The target is an SMI1/KNR4 family protein from Bacilli.

Target sequence: MTIRYFRNGNITNIKDFEKKYSVNIPEDYREFLEKQNGGIVEKNDQNVIPVEDISEEITIDVLFGLNTGSAASNVDTWMDKLKDDLLDGAVIIGDDIMQGLIVMICEGEFSGIYYWDDAYNFEESDDNENTYWIADDFKSFIKKIN

Starting minibinder sequence: SEERRRLLYGILREFEALYAEIVARYGGIPRFAERIERLLSLLRRIRSAIDAGDFYRAEMLMIEFKFYYWDLRVAIRRAAAQ

The two are predicted to dock like this:
């Protein structure tokens, strides 16, 4: 088992989340929130994801959920902190083992799953320069975690 | 297990390096002092949890550390933009 999920079936109100943050959650991510609701990824040598544009690998640590019992594991906690620094339609869905974030652009030309590493270049960081594609959609992204 | 403890100590060591870099760059700036102290408090609590074998608690505290590390990063970026 590669993910220790936060919940087993009680689902929070995804529609309220979509309204609050003005996003349209894709069906594959909606289903994940409804059924698994995020979780902690088991860390081992085989749970790494390549980020080709920077020739690096990342290890996914947490997939955030809704009302998980820990504020730092909740999507909305991260959205409330960082929404003003994100493109419209973006959702912070998880993090890597260190300081990177996993961001989903929910719809449009650039929809997909991205790695965002703003932590290394404090004053020099730019949303466009530190955002790297990793998957076309949430379903494809989850397959890479194993 | 002791393998899991070793892994978690490794991650903690990396977090301590991130903290040290923050202190080196921003440790003398009063507006960040409270956020920097919060990170240190979390590092101590993470180490205590690993020492006690409470690995689930250590992992949850690590998630909390990453959130407040980002909180500080945002505060730094917004201060630089003013």
């Amino acid at each position: 088992m590669t993910i220790r999920y936060f919940r087993n079936g009680n689902i929070t109100n995804i529609k309220d989340f979509e309204k609050k943050y003005s996003v349209n959650i894709p069906e594959d991510y909606r289903e994940f929130l409804e059924k698994q609701n995020g979780g902690i990824v088991e860390k081992n040598d085989q749970n790494v994801i390549p980020v080709e544009d920077i020739s690096e690998e990342i290890t996914i640590d947490v997939l955030f959920g809704l009302n998980t019992g820990s504020a730092a594991s909740n999507v909305d906690t991260w959205m409330d902190k960082l929404k003003d620094d994100l493109l419209d339609g973006a959702v912070i869905i998880g993090d890597d083992i260190m300081q990177g974030l996993i961001v989903m652009i929910c719809e449009g030309e650039f929809s997909g799953i991205y790695y965002w590493d703003d932590a290394y270049n404090f004053e020099e960081s730019d949303d466009n320069e530190n955002t790297y594609w990793i998957a076309d959609d949430f379903k494809s992204f989850i397959k890479k975690i194993n | 297990s002791e393998e899991r403890r070793r892994l978690l100590y490794g991650i903690l060591r990396e977090f301590e390096a991130l903290y040290a870099e923050i202190v080196a760059r921003y440790g003398g700036i009063p507006r960040f002092a409270e956020r920097i102290e919060r990170l240190l408090s979390l590092l101590r609590r993470i180490r205590s949890a690993i020492d006690a074998g409470d690995f689930y608690r250590a992992e949850m505290l690590m998630i909390e550390f990453k959130f407040y590390y980002w909180d500080l990063r945002v505060a730094i970026r917004r201060a630089a933009a003013q």

Every binding outcome here is computed from predicted structures, and neither the structures nor the outcomes are measured.

The first candidate carries Leu72Ala in helix 3 of the binder. Predicted binding is unchanged, so the starting design remains the running best. Neither side chain makes a lasting contact with the target, which probably explains the tolerance.

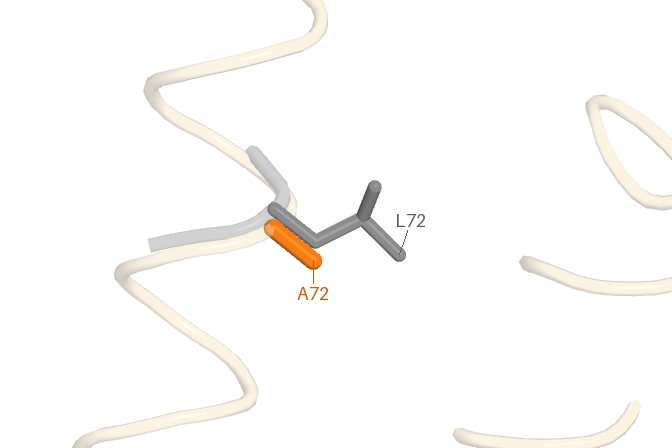
Leu72Ala, with the old side chain gray and the new one orange; target residues are blue in close-ups, but none is near enough to appear here. The close-ups each come from a single predicted structure, whose polar contacts are dashed; a bond that most other predictions lack is treated as absent in the text.

Tyr69Met, also in helix 3, improves the modelled interface and becomes the running best. Methionine rests against target Gln99 just as tyrosine does, and binder Tyr56 gains a contact with target Ile40. A flexible side chain may fit beside Gln99 more easily than a rigid ring, though the contacts do not establish this.

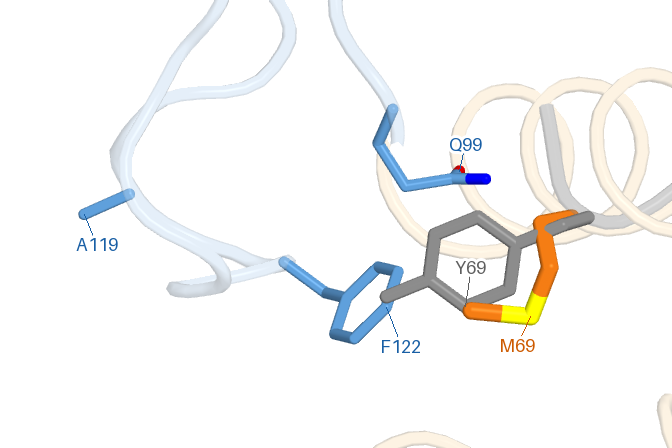
Tyr69Met beside target Gln99, Ala119 and Phe122.

With Met69 carried forward, Tyr26Val in helix 1 leaves predicted binding unchanged and is not kept. Tyrosine hydrogen-bonds to target Glu123, whereas valine has no consistent partner, so that bond appears dispensable.

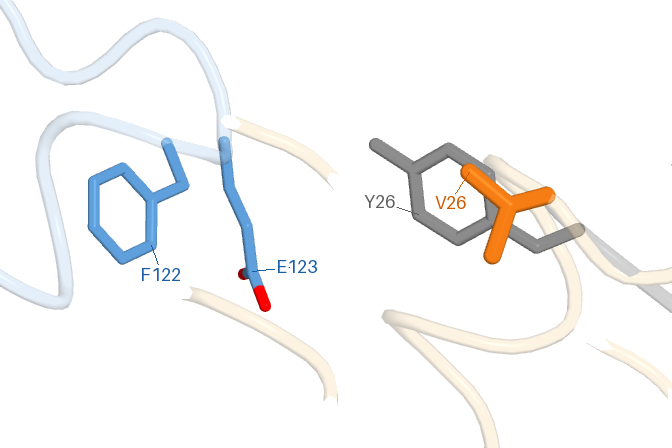
Tyr26Val near target Phe122 and Glu123.

The next candidate pairs Leu7Phe in helix 1 with Lys66Arg in helix 3, and predicted binding is reduced. Phenylalanine makes fuller contact with target Lys43 than leucine does. Binder Lys66 forms salt bridges with target Asp61 and Asp95, hydrogen-bonds to the backbone of target Asp96 and lies against target Met98. Arginine gives up Asp95 and Met98 while reaching target Ile97. Its broader charged group may fit this acidic site less well, but the substitutions are not separated.

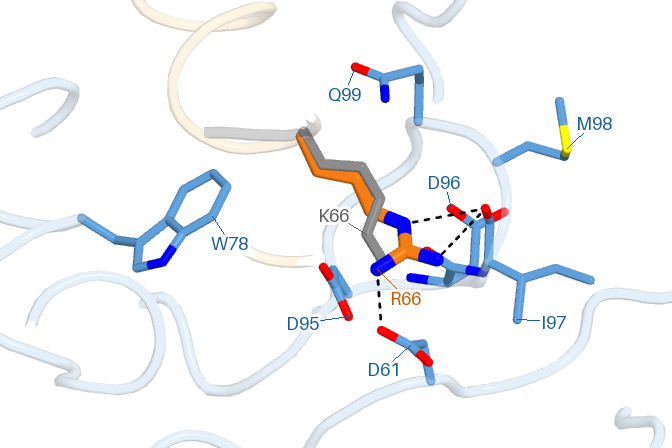
Lys66Arg among target Asp61, Asp95, Asp96, Ile97 and Met98.

Arg25Tyr in helix 1 and Tyr56Leu in helix 3 together make no appreciable difference to predicted binding, and neither is kept. Position 25 loses its faint contact with target Phe122 and Glu123. Binder Leu56 only grazes target Arg4 and Ile40, where tyrosine leans on Ile40. Both positions look peripheral.

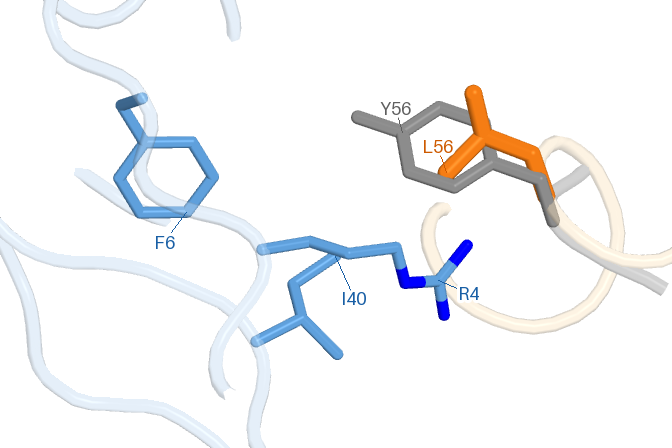
Tyr56Leu near target Arg4, Phe6 and Ile40.

When Arg6Glu in helix 1 accompanies Lys66Arg, the modelled interface deteriorates sharply. Position 6 has no lasting target contact in either form. This time Arg66 keeps the salt bridges to target Asp61 and Asp95, yet it again trades target Met98 for Ile97. Both arginine candidates thus suggest that shape matters here as well as charge. The contacts do not explain the larger loss, and an indirect effect of the charge reversal at position 6 remains possible.

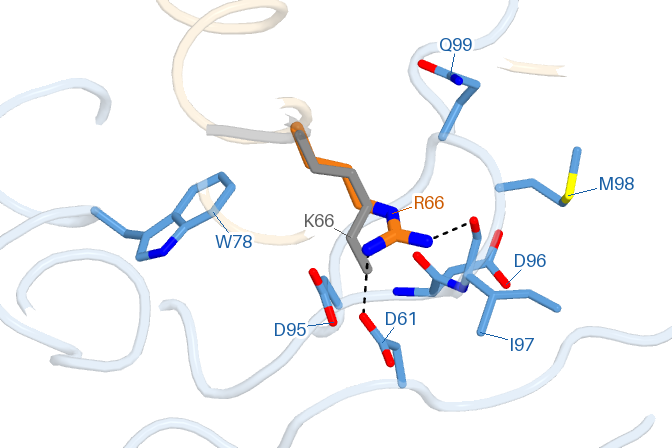
Lys66Arg with target Asp61, Trp78, Asp95, Ile97 and Met98.

With Glu64Asp in helix 3, predicted binding holds level and the running best stands. Glutamate lies against target Ala72, which the shorter aspartate scarcely reaches. That contact seems to contribute little.

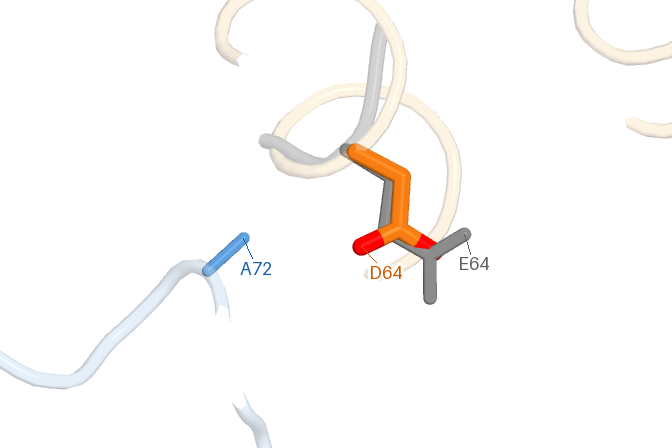
Glu64Asp beside target Ala72.

Arg77Met, near the end of helix 3, reduces predicted binding. Arginine forms a salt bridge with target Asp85, while neutral methionine only brushes target Asp85 and Phe122. Loss of the charge pair is the likely cause.

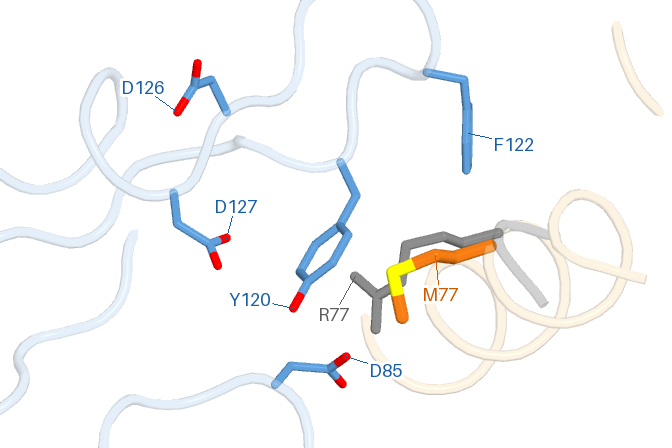
Arg77Met near target Asp85, Tyr120 and Phe122.

A candidate combining Glu14Gly in helix 1 with Arg77Lys shows unchanged predicted binding and is set aside. Glycine gives up most of the glutamate's contact with target Met98. Lysine preserves the salt bridge to target Asp85 and also pairs with target Asp127, suggesting that either positive side chain suits this acidic patch.

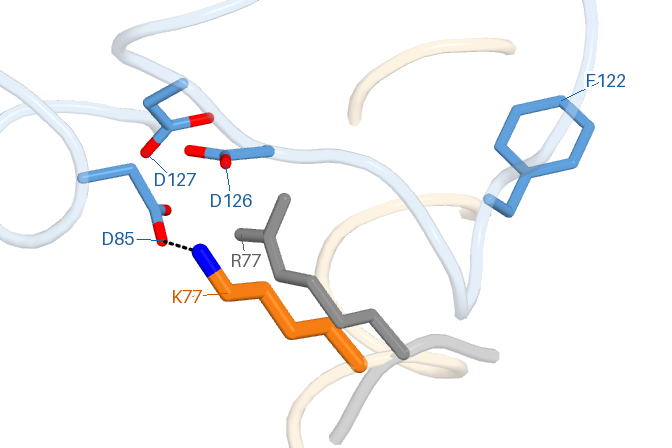
Arg77Lys with target Asp85, Phe122, Asp126 and Asp127.

With Arg77Tyr, the modelled interface deteriorates. The ring settles against target Tyr120 and Phe122, but the salt bridge to target Asp85 is gone. Aromatic packing apparently does not make up for the missing charge.

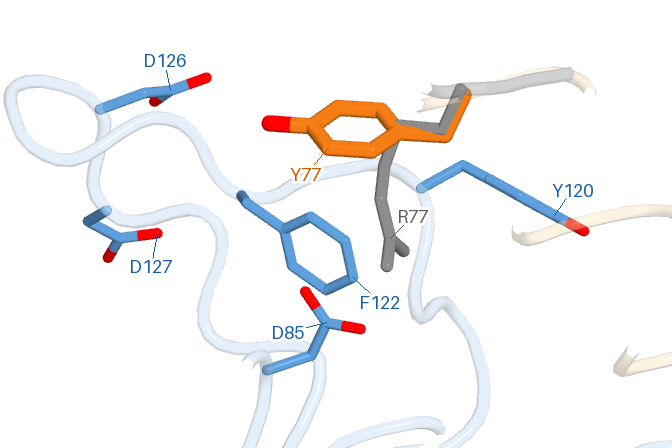
Arg77Tyr near target Asp85, Tyr120 and Phe122.

Ile63Val and Phe67Met come together in helix 3, and predicted binding is reduced. Valine retains the contacts with target Val62 and Ala72. Methionine still meets target Trp78 and Lys81 but exchanges target Thr77 for Ala72. A smaller side chain at 63 and the loss of a flat ring at 67 may fill this surface less snugly, although either substitution could be responsible.

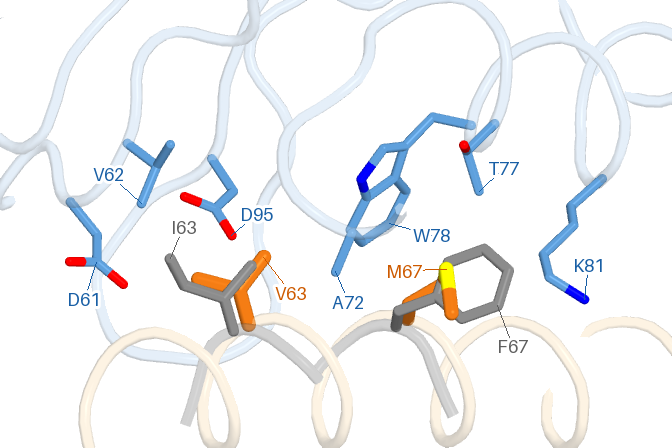
Ile63Val and Phe67Met facing target Val62, Ala72, Thr77, Trp78 and Lys81.

Asp71Tyr, in helix 3, greatly reduces predicted binding. Aspartate both touches target Lys81 and forms a salt bridge with it, while tyrosine keeps only the packing. The bulky ring may be hard to accommodate there, and the lost salt bridge need not be the cause.

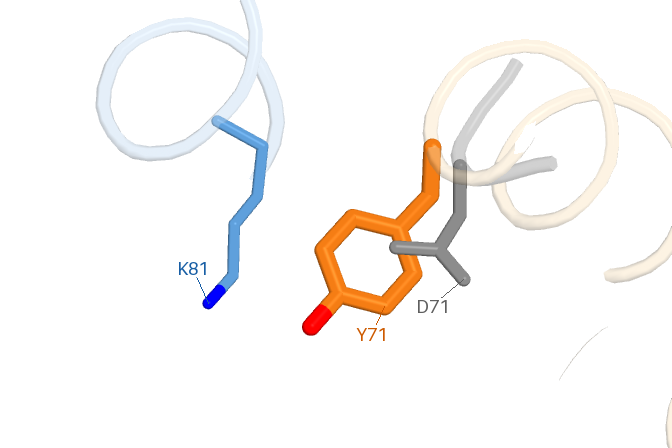
Asp71Tyr beside target Lys81.

For Arg25Ser with Arg77Lys, predicted binding is unchanged, and so is the running best. Serine drops the marginal contacts with target Phe122 and Glu123, while lysine maintains the salt bridge to target Asp85. Position 25 again appears to matter little.

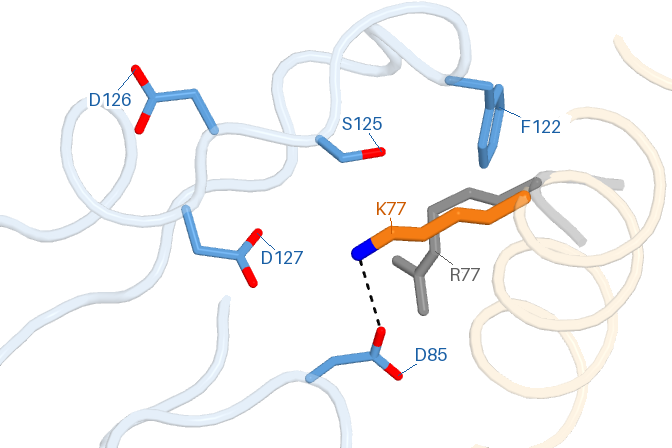
Arg77Lys near target Asp85, Phe122 and Asp127.

Asp71Gly leaves the modelled interface about as good as before and is not adopted. Glycine cannot form the salt bridge and hardly reaches target Lys81. New contacts elsewhere, including binder Met60 with target Ile40, may compensate. Set beside Asp71Tyr, this suggests that position 71 tolerates losing its charge much better than gaining a large ring.

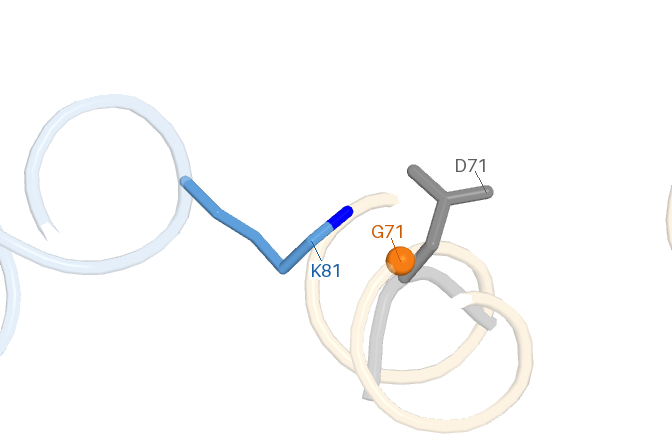
Asp71Gly beside target Lys81.

After Glu14Asn, predicted binding stays about the same, and the running best is retained. Asparagine lies against target Met98 as glutamate does, so this contact does not seem to need a negative charge.

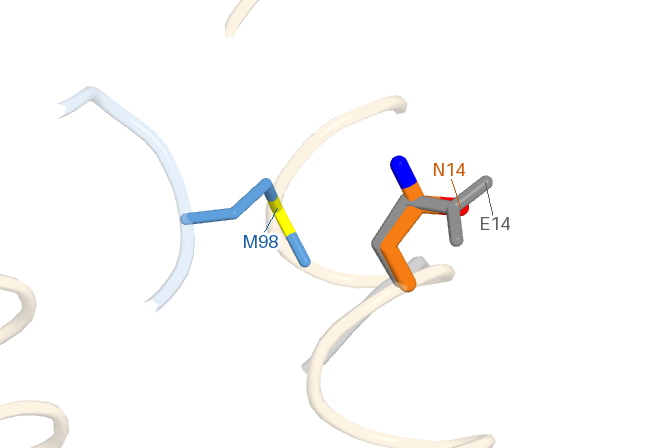
Glu14Asn beside target Met98.

The next candidate joins Ile22Phe in helix 1 to Arg77Lys. Predicted binding is improved, and both enter the running best. Isoleucine contacts target Phe122, but the new phenylalanine has no stable target contact. Binder Lys77 keeps the salt bridge to target Asp85 and now lies against Phe122 itself. Since the earlier Lys77 candidates bring no gain, Phe22 may help indirectly, perhaps by adjusting how the helices sit, but neither substitution is tested alone.

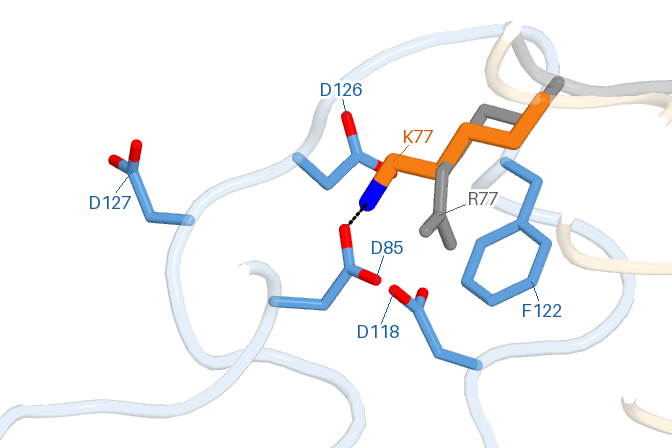
Arg77Lys with target Asp85, Asp118 and Phe122.

On this background, Phe15Tyr in helix 1 and Phe67Ile in helix 3 make the modelled interface deteriorate severely. Tyrosine keeps the contact with target Met98 and adds a hydrogen bond to the backbone of target Ile97. Isoleucine still touches target Thr77, Trp78 and Lys81, and adds Ala72. However, binder Ile63 loses target Ile40, binder Lys66 loses target Met98, and binder Lys77 loses its salt bridge to target Asp85. Replacing the ring with a branched side chain may reseat helix 3, though Tyr15 could also contribute.

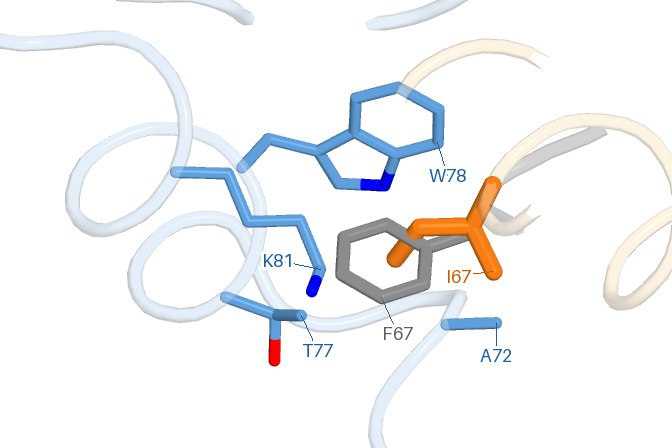
Phe67Ile facing target Ala72, Thr77, Trp78 and Lys81.

Lys77Phe reduces predicted binding. Phenylalanine reaches target Tyr120 but gives up the salt bridge to target Asp85 and the contact with target Phe122. As with methionine and tyrosine, the missing positive charge is the simplest explanation.

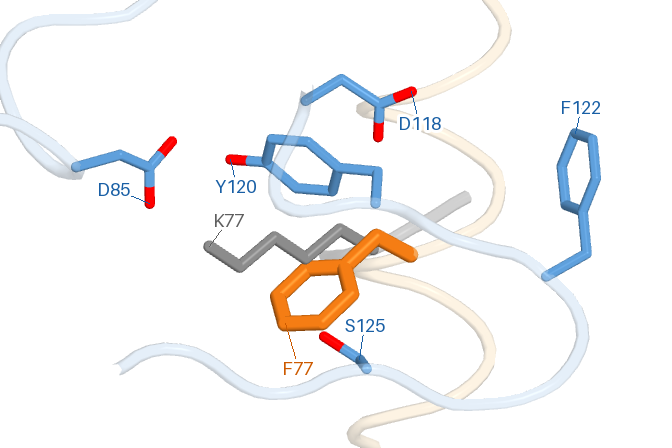
Lys77Phe near target Asp85, Tyr120 and Phe122.

The best design overall carries Ile22Phe, Tyr69Met and Arg77Lys. Its predicted binding is greatly improved over the start, and its interface is modelled with confidence.

Final sequence: SEERRRLLYGILREFEALYAEFVARYGGIPRFAERIERLLSLLRRIRSAIDAGDFYRAEMLMIEFKFYMWDLRVAIKRAAAQ

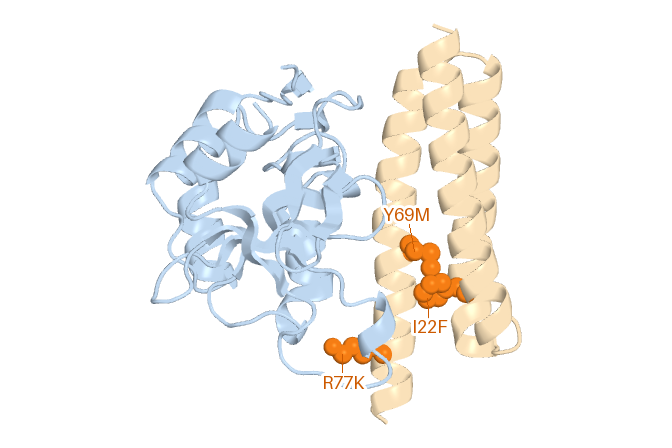
The final complex, with the target pale blue, the binder pale orange and the side chains from Ile22Phe, Tyr69Met and Arg77Lys as orange spheres.

The predictions favor a binder whose helix 3 supplies a hydrophobic centre flanked by positive charges. Binder Ile63 covers target Ile40, Val62 and Ala72, and binder Phe67 meets target Thr77, Trp78 and Lys81. Binder Trp70 nestles among target Trp78, Leu82, Leu101, Trp116 and Phe122, while binder Glu59, Arg73 and Arg78 pair with target Arg4, Asp117 and Asp85, respectively. Positions 59, 70, 73 and 78 are never varied, so their importance is inferred from contacts alone. Helix 1 adds packing around target Ile97, Met98 and Gln99, with room for variation at binder positions 14, 25 and 26.

The favored binder side chains are lysine at 66 for target Asp61 and Asp95, an aromatic ring at 67, methionine over tyrosine at 69, and a positive charge at 77 for target Asp85, best as lysine together with binder Phe22. The predictions argue against neutral hydrophobic or aromatic residues at 77 and a bulky ring at 71. They also disfavor arginine at 66 and non-aromatic replacements at 67, though that evidence comes only from paired substitutions.